A binder for this site on Methanolobus fructokinase faces a chemically mixed, mostly helical surface, where charged side chains lie among nonpolar ones. Any polar group it covers gives up water and needs something in return. The structures and binding effects described here were all computed, and none was measured.

Target sequence: MNRVFAISETFYDILIVKGKPIAACPGGSMLNCSVSLGRAGIPVSFISEFAHDKVGDMIHDLLVENNVATKHLFRFHGNSPLALAFLDHRNEATYQFYDEFPQERLIIEIPDFASDDIVMFGSILSVTKETRKELESIIHAAKDAGSTIIYDPNFRRSQLPLLHDIKPMIMKNISYSDIVRASHEDMRMIHGCSNAEEAYGFVLENGCDHLMYTTSSEGVHLKTPLLSKYYKVPTIETVSTVGAGDNFDAGLAYMLYSKGINSINSVSESNWDEIIRMATDFASHVCMSTDNYISNTFASGLKKIEH

Starting binder, a 77-residue minibinder: GMSERERLIEEAASLLEIIEILSEGIRNLDFDDDNEEELDLLFEALKNANARLAEVKARLTEEEREEAERRAEERMR

Predicted starting complex, target first:
């Protein structure tokens, strides 16, 4: 029996255009992934932290409403983190973060992981110094149990000034991972990679031999010890790319769960083809809307994959 | 004159300024074919600045690193 655990930061995002707030919603890389998985009927737990405040209650309710388990959330006293996203004329966001984290961070009961569990982590939390020990305790527990570890750096342009401090943690995260899923933009910012071969070289050097390298609207490069394969992404009418990577991750986890895969080294080429197709479908669906996760209509149209 | 410790702190502060300028330049460009050559130059410069900063910071104490950060922030207003 597979379970999926998704680990990242949670911020309440407020989108500001020309000085006006025009939208607000819970945000976080693996929060989006978790909601999509919960809608798809996957037993998923979200591991994160936010406060016992009105914002935190809204985030918690969103998770519960979408069948995401909340047992491993750390709900602290205080105010939940906020992220102000200021969009410029090119729809590029500049972020300003407002947070008041307690001294003790990410205080959760570590799950009793199993070898058929899938553990996904990444984004800002994966490179946050203040939670590093707590995060590594969780990841080590998962590794000791033989769980499949998936790392999504989800590196933000706003983190570029801090890369010198962040990169050692990224390299260590890669070393924990069975699969790294990263965009061309991630790898260019983190290590100056210009293509999938250079990105795979960096990931290999740091101890992971499975890379899914996504190139926006063009395609996906899969690199494994046995395969080097390119998947062209169908042309779609893009509304928003927000959440595309997170939903690619959701589709990946959905397929690993649905096919009962608990060792990625045994995955056939035909199974990788199906996994990449579904991950792309999740991402594409989200790109055709303003939502950060798959719709309930899309989710109800999914059928369990027969073995 | 400037001590070795002061020179290292000052170098770190200057690198932090350079990294911020390069990061801003990258943020202002679309990742497309029209900007590919400019992005290549900016990312190469950023990679080199980050590598040098890591070397310099490894030779500094935590207090000295914080001082370099303060200087960089003050200069960038």
């Amino acid at each position: 029996m597979n379970r999926v655990f998704a680990i990242s930061e949670t911020f309440y995002d407020i989108l500001i255009v020309k000085g006006k707030p025009i939208a607000a919603c819970p945000g976080g890389s693996m929060l989006n992934c978790s909601v999509s998985l919960g809608r798809a009927g996957i037993p998923v737990s979200f591991i994160s932290e936010f406060a016992h405040d009105k914002v935190g209650d809204m985030i918690h309710d969103l998770l519960v409403e979408n069948n995401v388990a909340t047992k491993h959330l750390f709900r602290f006293h205080g105010n939940s983190p906020l992220a102000l996203a200021f969009l410029d004329h090119r729809n590029e966001a500049t972020y300003q973060f407002y947070d008041e984290f307690p001294q003790e961070r990410l205080i959760i009961e570590i799950p009793d992981f199993a070898s058929d569990d899938i553990v996904m982590f990444g984004s800002i939390l994966s490179v946050t110094k203040e939670t590093r020990k707590e995060l590594e305790s969780i990841i080590h527990a998962a590794k000791d149990a033989g769980s499949t570890i998936i790392y999504d750096p989800n590196f933000r342009r706003s983190q570029l000034p801090l890369l010198h401090d962040i990169k050692p943690m990224i390299m260590k995260n890669i070393s924990y991972s069975d699969i790294v899923r990263a965009s061309h933009e991630d790898m260019r910012m983190i290590h100056g990679c210009s293509n999938a071969e250079e990105a795979y070289g960096f990931v290999l050097e740091n101890g992971c031999d499975h890379l899914m390298y996504t190139t926006s609207s063009e395609g996906v490069h899969l690199k494994t010890p046995l395969l080097s394969k390119y998947y062209k992404v169908p042309t779609i009418e893009t509304v928003s790319t927000v959440g595309a990577g997170d939903n690619f991750d959701a589709g990946l986890a959905y397929m690993l769960y649905s096919k009962g895969i608990n060792s990625i080294n045994s995955v056939s080429e035909s199974n990788w083809d199906e996994i990449i197709r579904m991950a792309t479908d999740f991402a594409s669906h989200v790109c055709m809307s303003t939502d950060n996760y798959i719709s309930n209509t899309f989710a109800s149209g999914l059928k369990k994959i027969e073995h | 004159g400037m001590s070795e410790r002061e020179r290292l702190i000052e170098e770190a502060a200057s690198l932090l300024e350079i990294i911020e300028i390069l990061s801003e330049g990258i943020r202002n460009l679309d990742f497309d074919d029209d900007n590919e050559e400019e992005l290549d130059l900016l990312f190469e410069a950023l990679k080199n600045a980050n590598a040098r900063l890591a070397e310099v910071k490894a030779r500094l104490t935590e207090e000295e690193r914080e001082e370099a950060e303060r200087r960089a922030e003050e200069r960038m207003r």

Each mutant carried one mutation in the binder and was compared with the reference, meaning the best design up to that point. The first reference was the starting binder, for which no reliable bound arrangement was predicted.

## Mutant 1: K47H

The K47H mutant's predicted affinity for the target increased. With lysine at this helix 2 position, there had been no dependable complex to inspect. Histidine hydrogen-bonded to the backbone of target R188, M189 and G192 and rested against M189, H191 and G192. Its compact polar ring probably suited this helix end, where backbone groups can lack partners. K47H was carried forward.

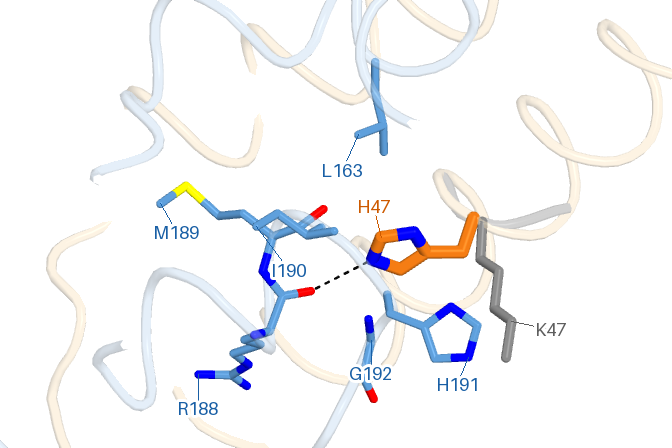
K47H near target L163 and R188 to G192, with the old side chain gray, the new one orange and target residues blue. Throughout, dashed lines are the polar contacts of just the one model drawn; the text follows the consensus of the predictions, so the two can differ.

## Mutant 2: E20S

The E20S mutant was predicted to bind about as tightly as the reference. In helix 1, glutamate had lain against target P161, whereas the shorter serine made no lasting contact. That packing seemed dispensable, but its removal brought no gain, so E20 stayed.

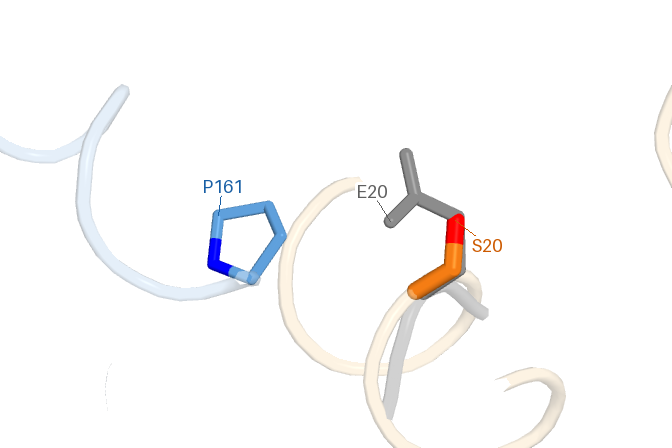
E20S beside target P161.

## Mutant 3: D40F

For D40F, the predicted result was far worse. The helix 2 aspartate had formed a salt bridge with target R188, and with phenylalanine the binder had no credible placement. A bulky nonpolar ring was probably a poor substitute for a small polar partner to the arginine. The mutation was dropped.

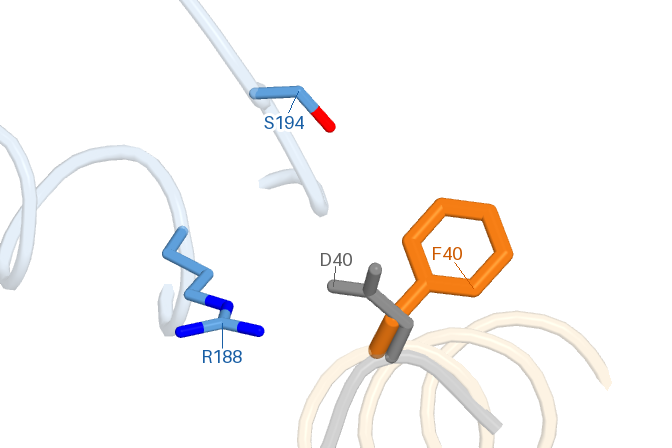
D40F, overlaid on the earlier design's pose, with target R188 and S194.

## Mutant 4: R27Y

The R27Y mutant's computed affinity was maintained. The helix 1 arginine had packed against target R157. Tyrosine kept that contact, reached target S158 and hydrogen-bonded to the backbone of target A93. These additions gave no clear advantage, and R27 was retained.

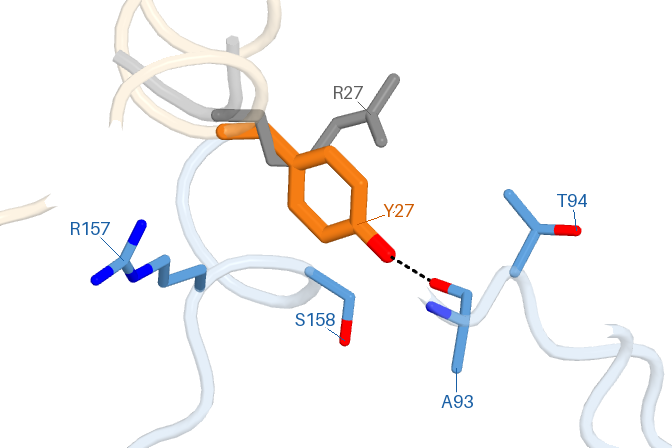
R27Y with target A93, T94, R157 and S158.

## Mutant 5: I26F

The I26F mutant was predicted to bind far less tightly than the reference. Isoleucine in helix 1 had sat against target L160, and phenylalanine left the model without a trustworthy complex. Both residues are hydrophobic, so shape was the likely problem: the ring may not have fitted where the branched chain did. I26 stayed.

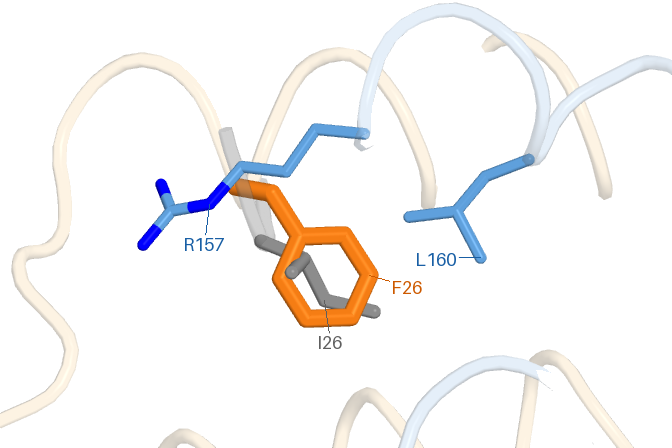
I26F with target R157 and L160.

## Mutant 6: L39F

L39F came out worse in the prediction. The helix 2 leucine had only grazed target R188, yet the mutant had no reliable docking arrangement. So faint a contact did not explain the loss, though the larger ring may have disturbed the binder's own packing. The reference was unchanged.

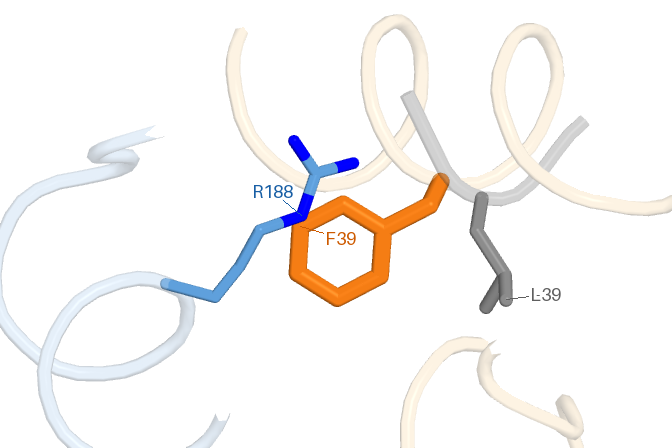
L39F near target R188.

## Mutant 7: K57F

The K57F mutant's modelled affinity rose. Lysine in helix 2 had packed against target H164 and formed a salt bridge with target D165. Phenylalanine kept only the H164 contact. A nonpolar neighbor may have suited the histidine better than a flexible charged chain, and an exposed salt bridge is often worth little in water. K57F joined K47H in the reference.

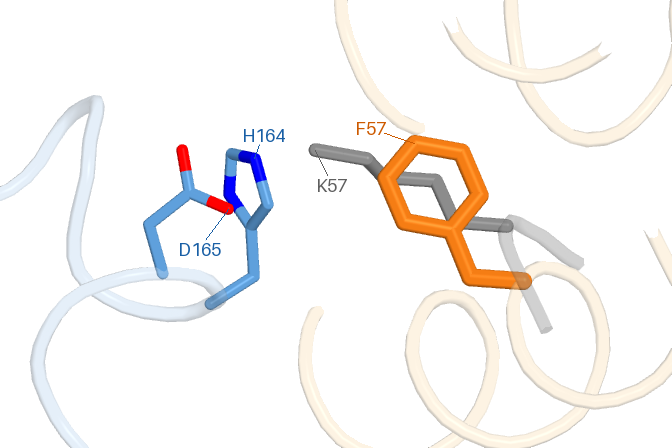
K57F with target H164 and D165.

## Mutant 8: H47W

The H47W mutant was expected to bind much more weakly than the reference. Histidine had hydrogen-bonded to the backbone of target R188, M189 and G192 while touching I190, H191 and G192. Tryptophan lost those bonds and touched only H191. Together with the lysine result, this suggested a need for histidine's particular size and hydrogen-bonding geometry. H47 was kept.

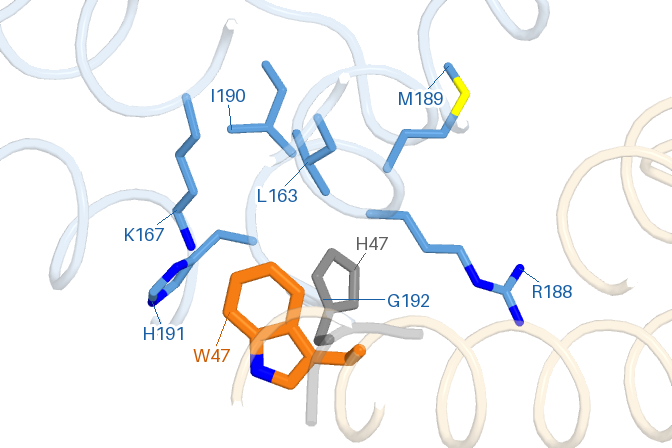
H47W with target L163, K167 and R188 to G192.

## Mutant 9: L16S

For L16S, the computed outcome was worse. The helix 1 leucine had just brushed target H164, and serine had no persistent contact. Binder S23 also lost its packing against target L160. The effect may have been indirect, with leucine helping to hold helix 1 in place. L16 remained.

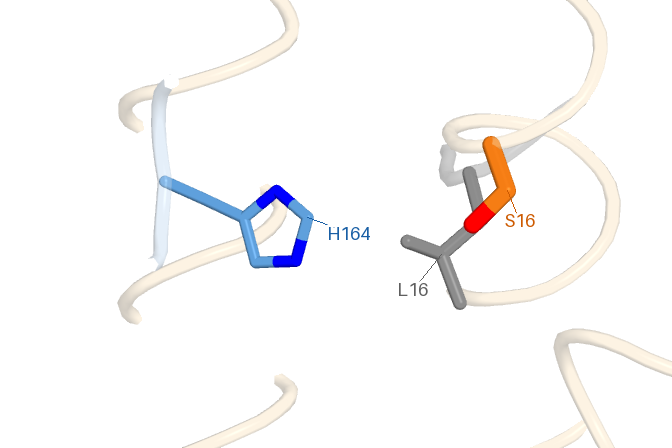
L16S near target H164.

## Mutant 10: F43I

The F43I mutant's predicted affinity decreased. Phenylalanine in helix 2 had covered target R188 and M189, but isoleucine reached only R188. One turn along, binder H47 lost its hydrogen bond to the R188 backbone and its packing on target G192. A new backbone hydrogen bond from binder I26 to target R157 did not compensate. The broad ring probably both covered the methionine and helped seat H47, and it was retained.

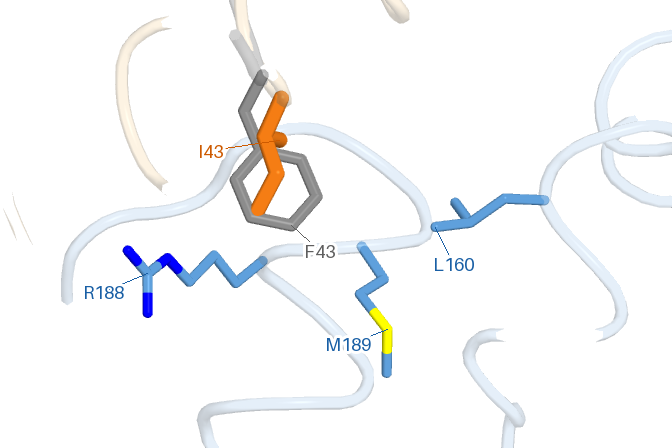
F43I with target L160, R188 and M189.

## Mutant 11: F57I

The F57I mutant was modelled as binding about as tightly as the reference. Isoleucine made only glancing contact with target H164, where phenylalanine had packed. Meanwhile, binder N50 picked up H164 and binder R65 formed a salt bridge with target D165. An aromatic ring thus seemed unnecessary here, although those new contacts may have masked a loss. F57 stayed.

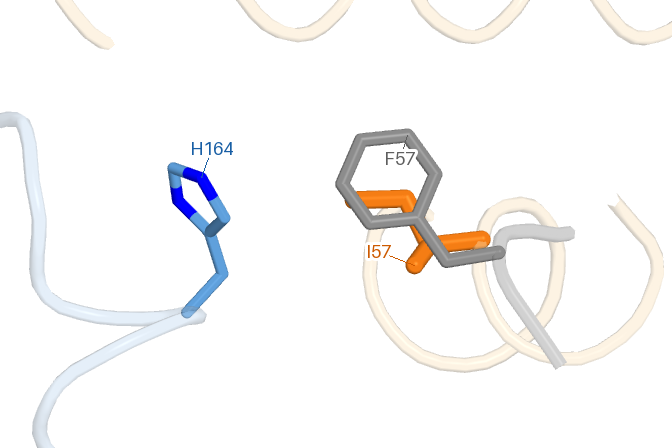
F57I beside target H164.

## Mutant 12: L29F

L29F was worse by prediction. In the loop after helix 1, the leucine's backbone had hydrogen-bonded to target R157, while phenylalanine had no stable contact. Binder S23, R27 and F31 also lost their packing on target L160, R157 and E185, respectively, although binder N50 gained target H164. The side-chain change probably shifted the loop and the adjoining helix. It was not adopted.

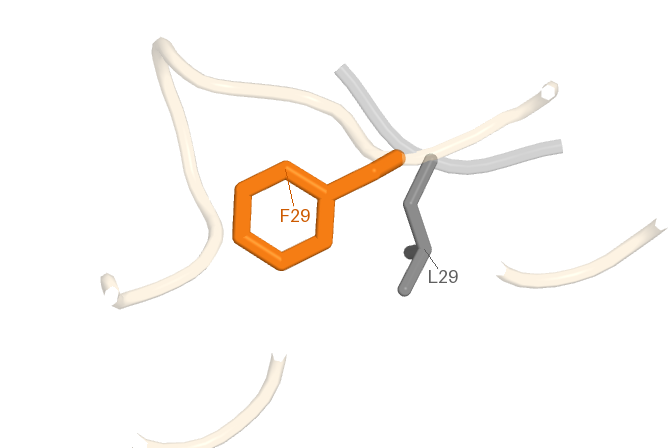
L29F, with no target residue close enough to be drawn.

## Mutant 13: D40N

The D40N mutant's expected affinity held steady. Asparagine replaced the aspartate's salt bridge to target R188 with a hydrogen bond. Set beside D40F, this suggested that a small polar partner was enough and the negative charge was optional. The reference kept D40.

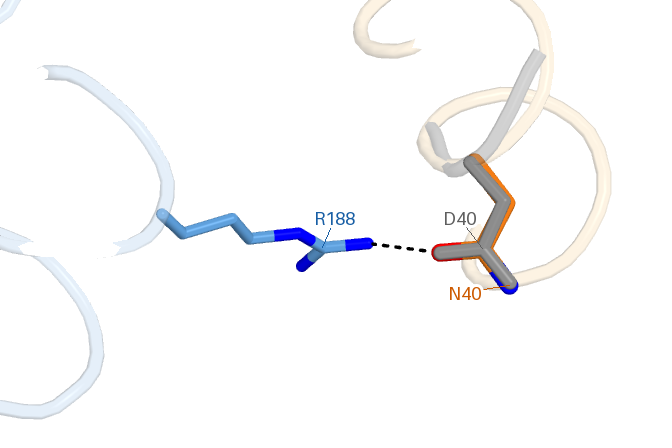
D40N beside target R188.

## Mutant 14: D30W

The D30W mutant was predicted to bind about as well as the reference. The loop aspartate had sat near the like charge of target E92, whereas tryptophan lay against target R157, E185 and M189. Binder F31 moved its contact from E185 to E92, binder N50 gained target H164, and binder L29 lost its backbone hydrogen bond to R157. Gains and losses may have cancelled as the loop rearranged. D30 remained.

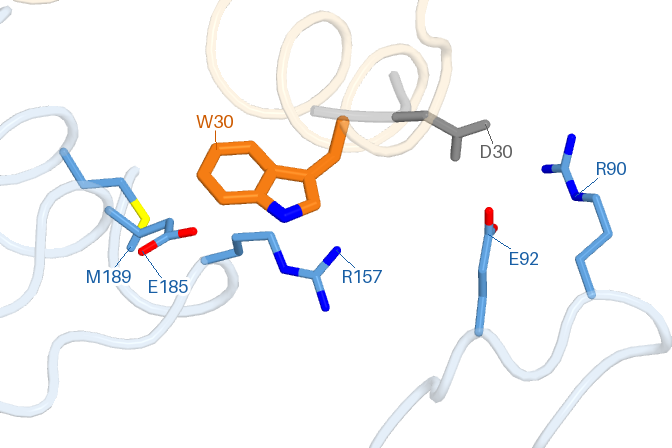
D30W with target R90, E92, R157, E185 and M189.

## Mutant 15: F43P

For F43P, the modelled outcome was far worse. Phenylalanine had packed against target R188 and M189, and with proline no convincing complex emerged. Like isoleucine, proline lacks the broad ring. It also cannot donate a backbone hydrogen bond, so it probably distorted helix 2 as well. F43 was kept.

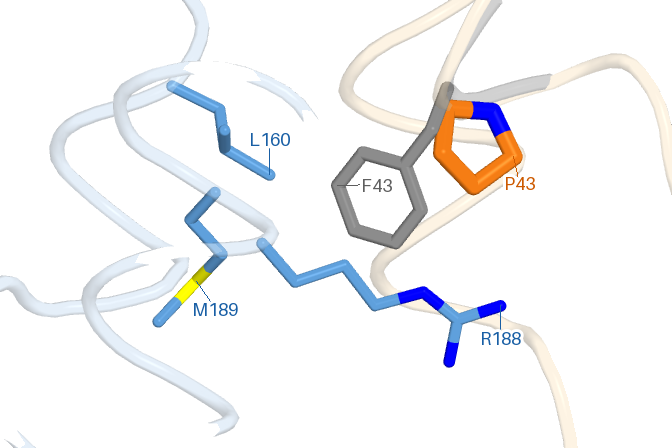
F43P, overlaid on the earlier design's pose, with target L160, R188 and M189.

## Mutant 16: L46Y

The L46Y mutant's predicted affinity increased greatly. The helix 2 leucine had scarcely reached target L160. Tyrosine packed against target L160 and L163 and hydrogen-bonded to the L160 backbone. The longer side chain apparently filled unused space, with a ring for the leucines and a hydroxyl for the backbone. Binder N50 lost its hydrogen bond to the backbone of target H164, seemingly an affordable cost. L46Y entered the reference.

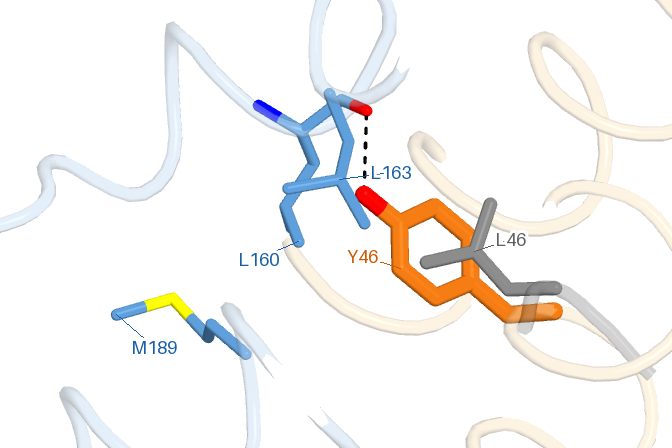
L46Y with target L160, L163 and M189.

## Mutant 17: E69K

The E69K mutant's computed binding was about as tight as that of the reference. The helix 3 glutamate had been near the like charge of target D165. Lysine formed a salt bridge with D165 but approached the positive target K129, perhaps trading one repulsion for another. E69 stayed.

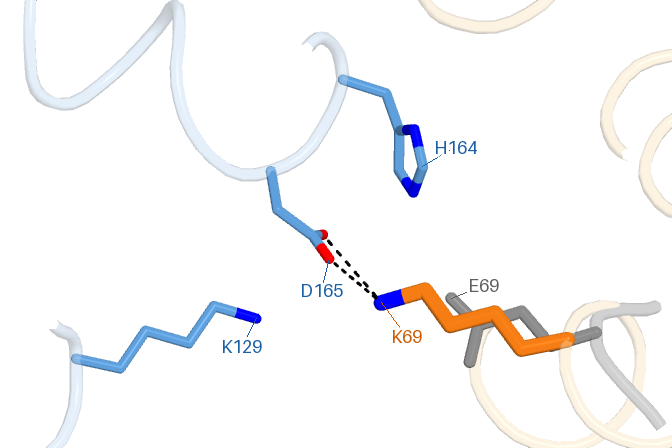
E69K with target K129, H164 and D165.

## The final design

The best design combined K47H, K57F and L46Y. It was predicted to bind far better than the starting binder, with a confidently modelled interface.

Final sequence: GMSERERLIEEAASLLEIIEILSEGIRNLDFDDDNEEELDLLFEAYHNANARLAEVFARLTEEEREEAERRAEERMR

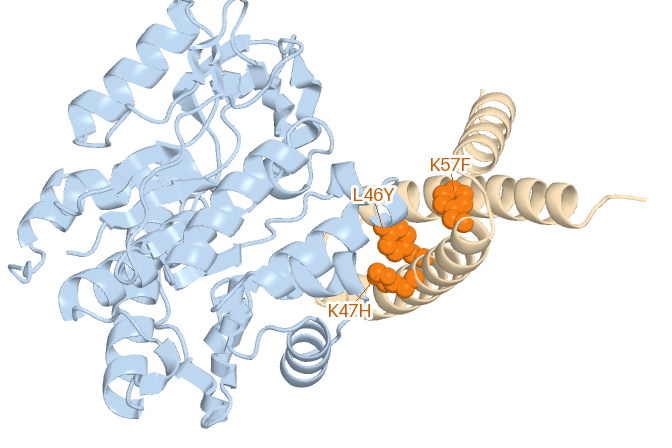
The final complex, with the target pale blue, the binder pale orange and the side chains that differ from the start as orange spheres.

## What this target wants

The predictions favored an interface centered on binder helix 2. Position 46 did best with tyrosine, pairing nonpolar packing on target L160 and L163 with a backbone hydrogen bond. Position 47 favored histidine, facing the backbone of target R188, M189 and G192. Position 43 favored phenylalanine over target R188 and M189. Position 40 accepted aspartate or asparagine as a small polar partner for R188, and position 57, near target H164, did better with a nonpolar residue than with lysine.

Helix 1 and the following loop supported this through I26 against target L160 and the L29 backbone at target R157. The predictions also favored keeping L16 and L39, despite their faint target contacts. The mutations tried at binder positions 20, 27, 30 and 69 made little difference, even when they added contacts or a salt bridge.

The changes to avoid, according to the predictions, were phenylalanine at 26, 29, 39 or 40, tryptophan at 47, serine at 16, and isoleucine or especially proline at 43. Added bulk was favored at some positions and costly at others, and it paid best where the new side chain matched both the target's nonpolar surface and its backbone.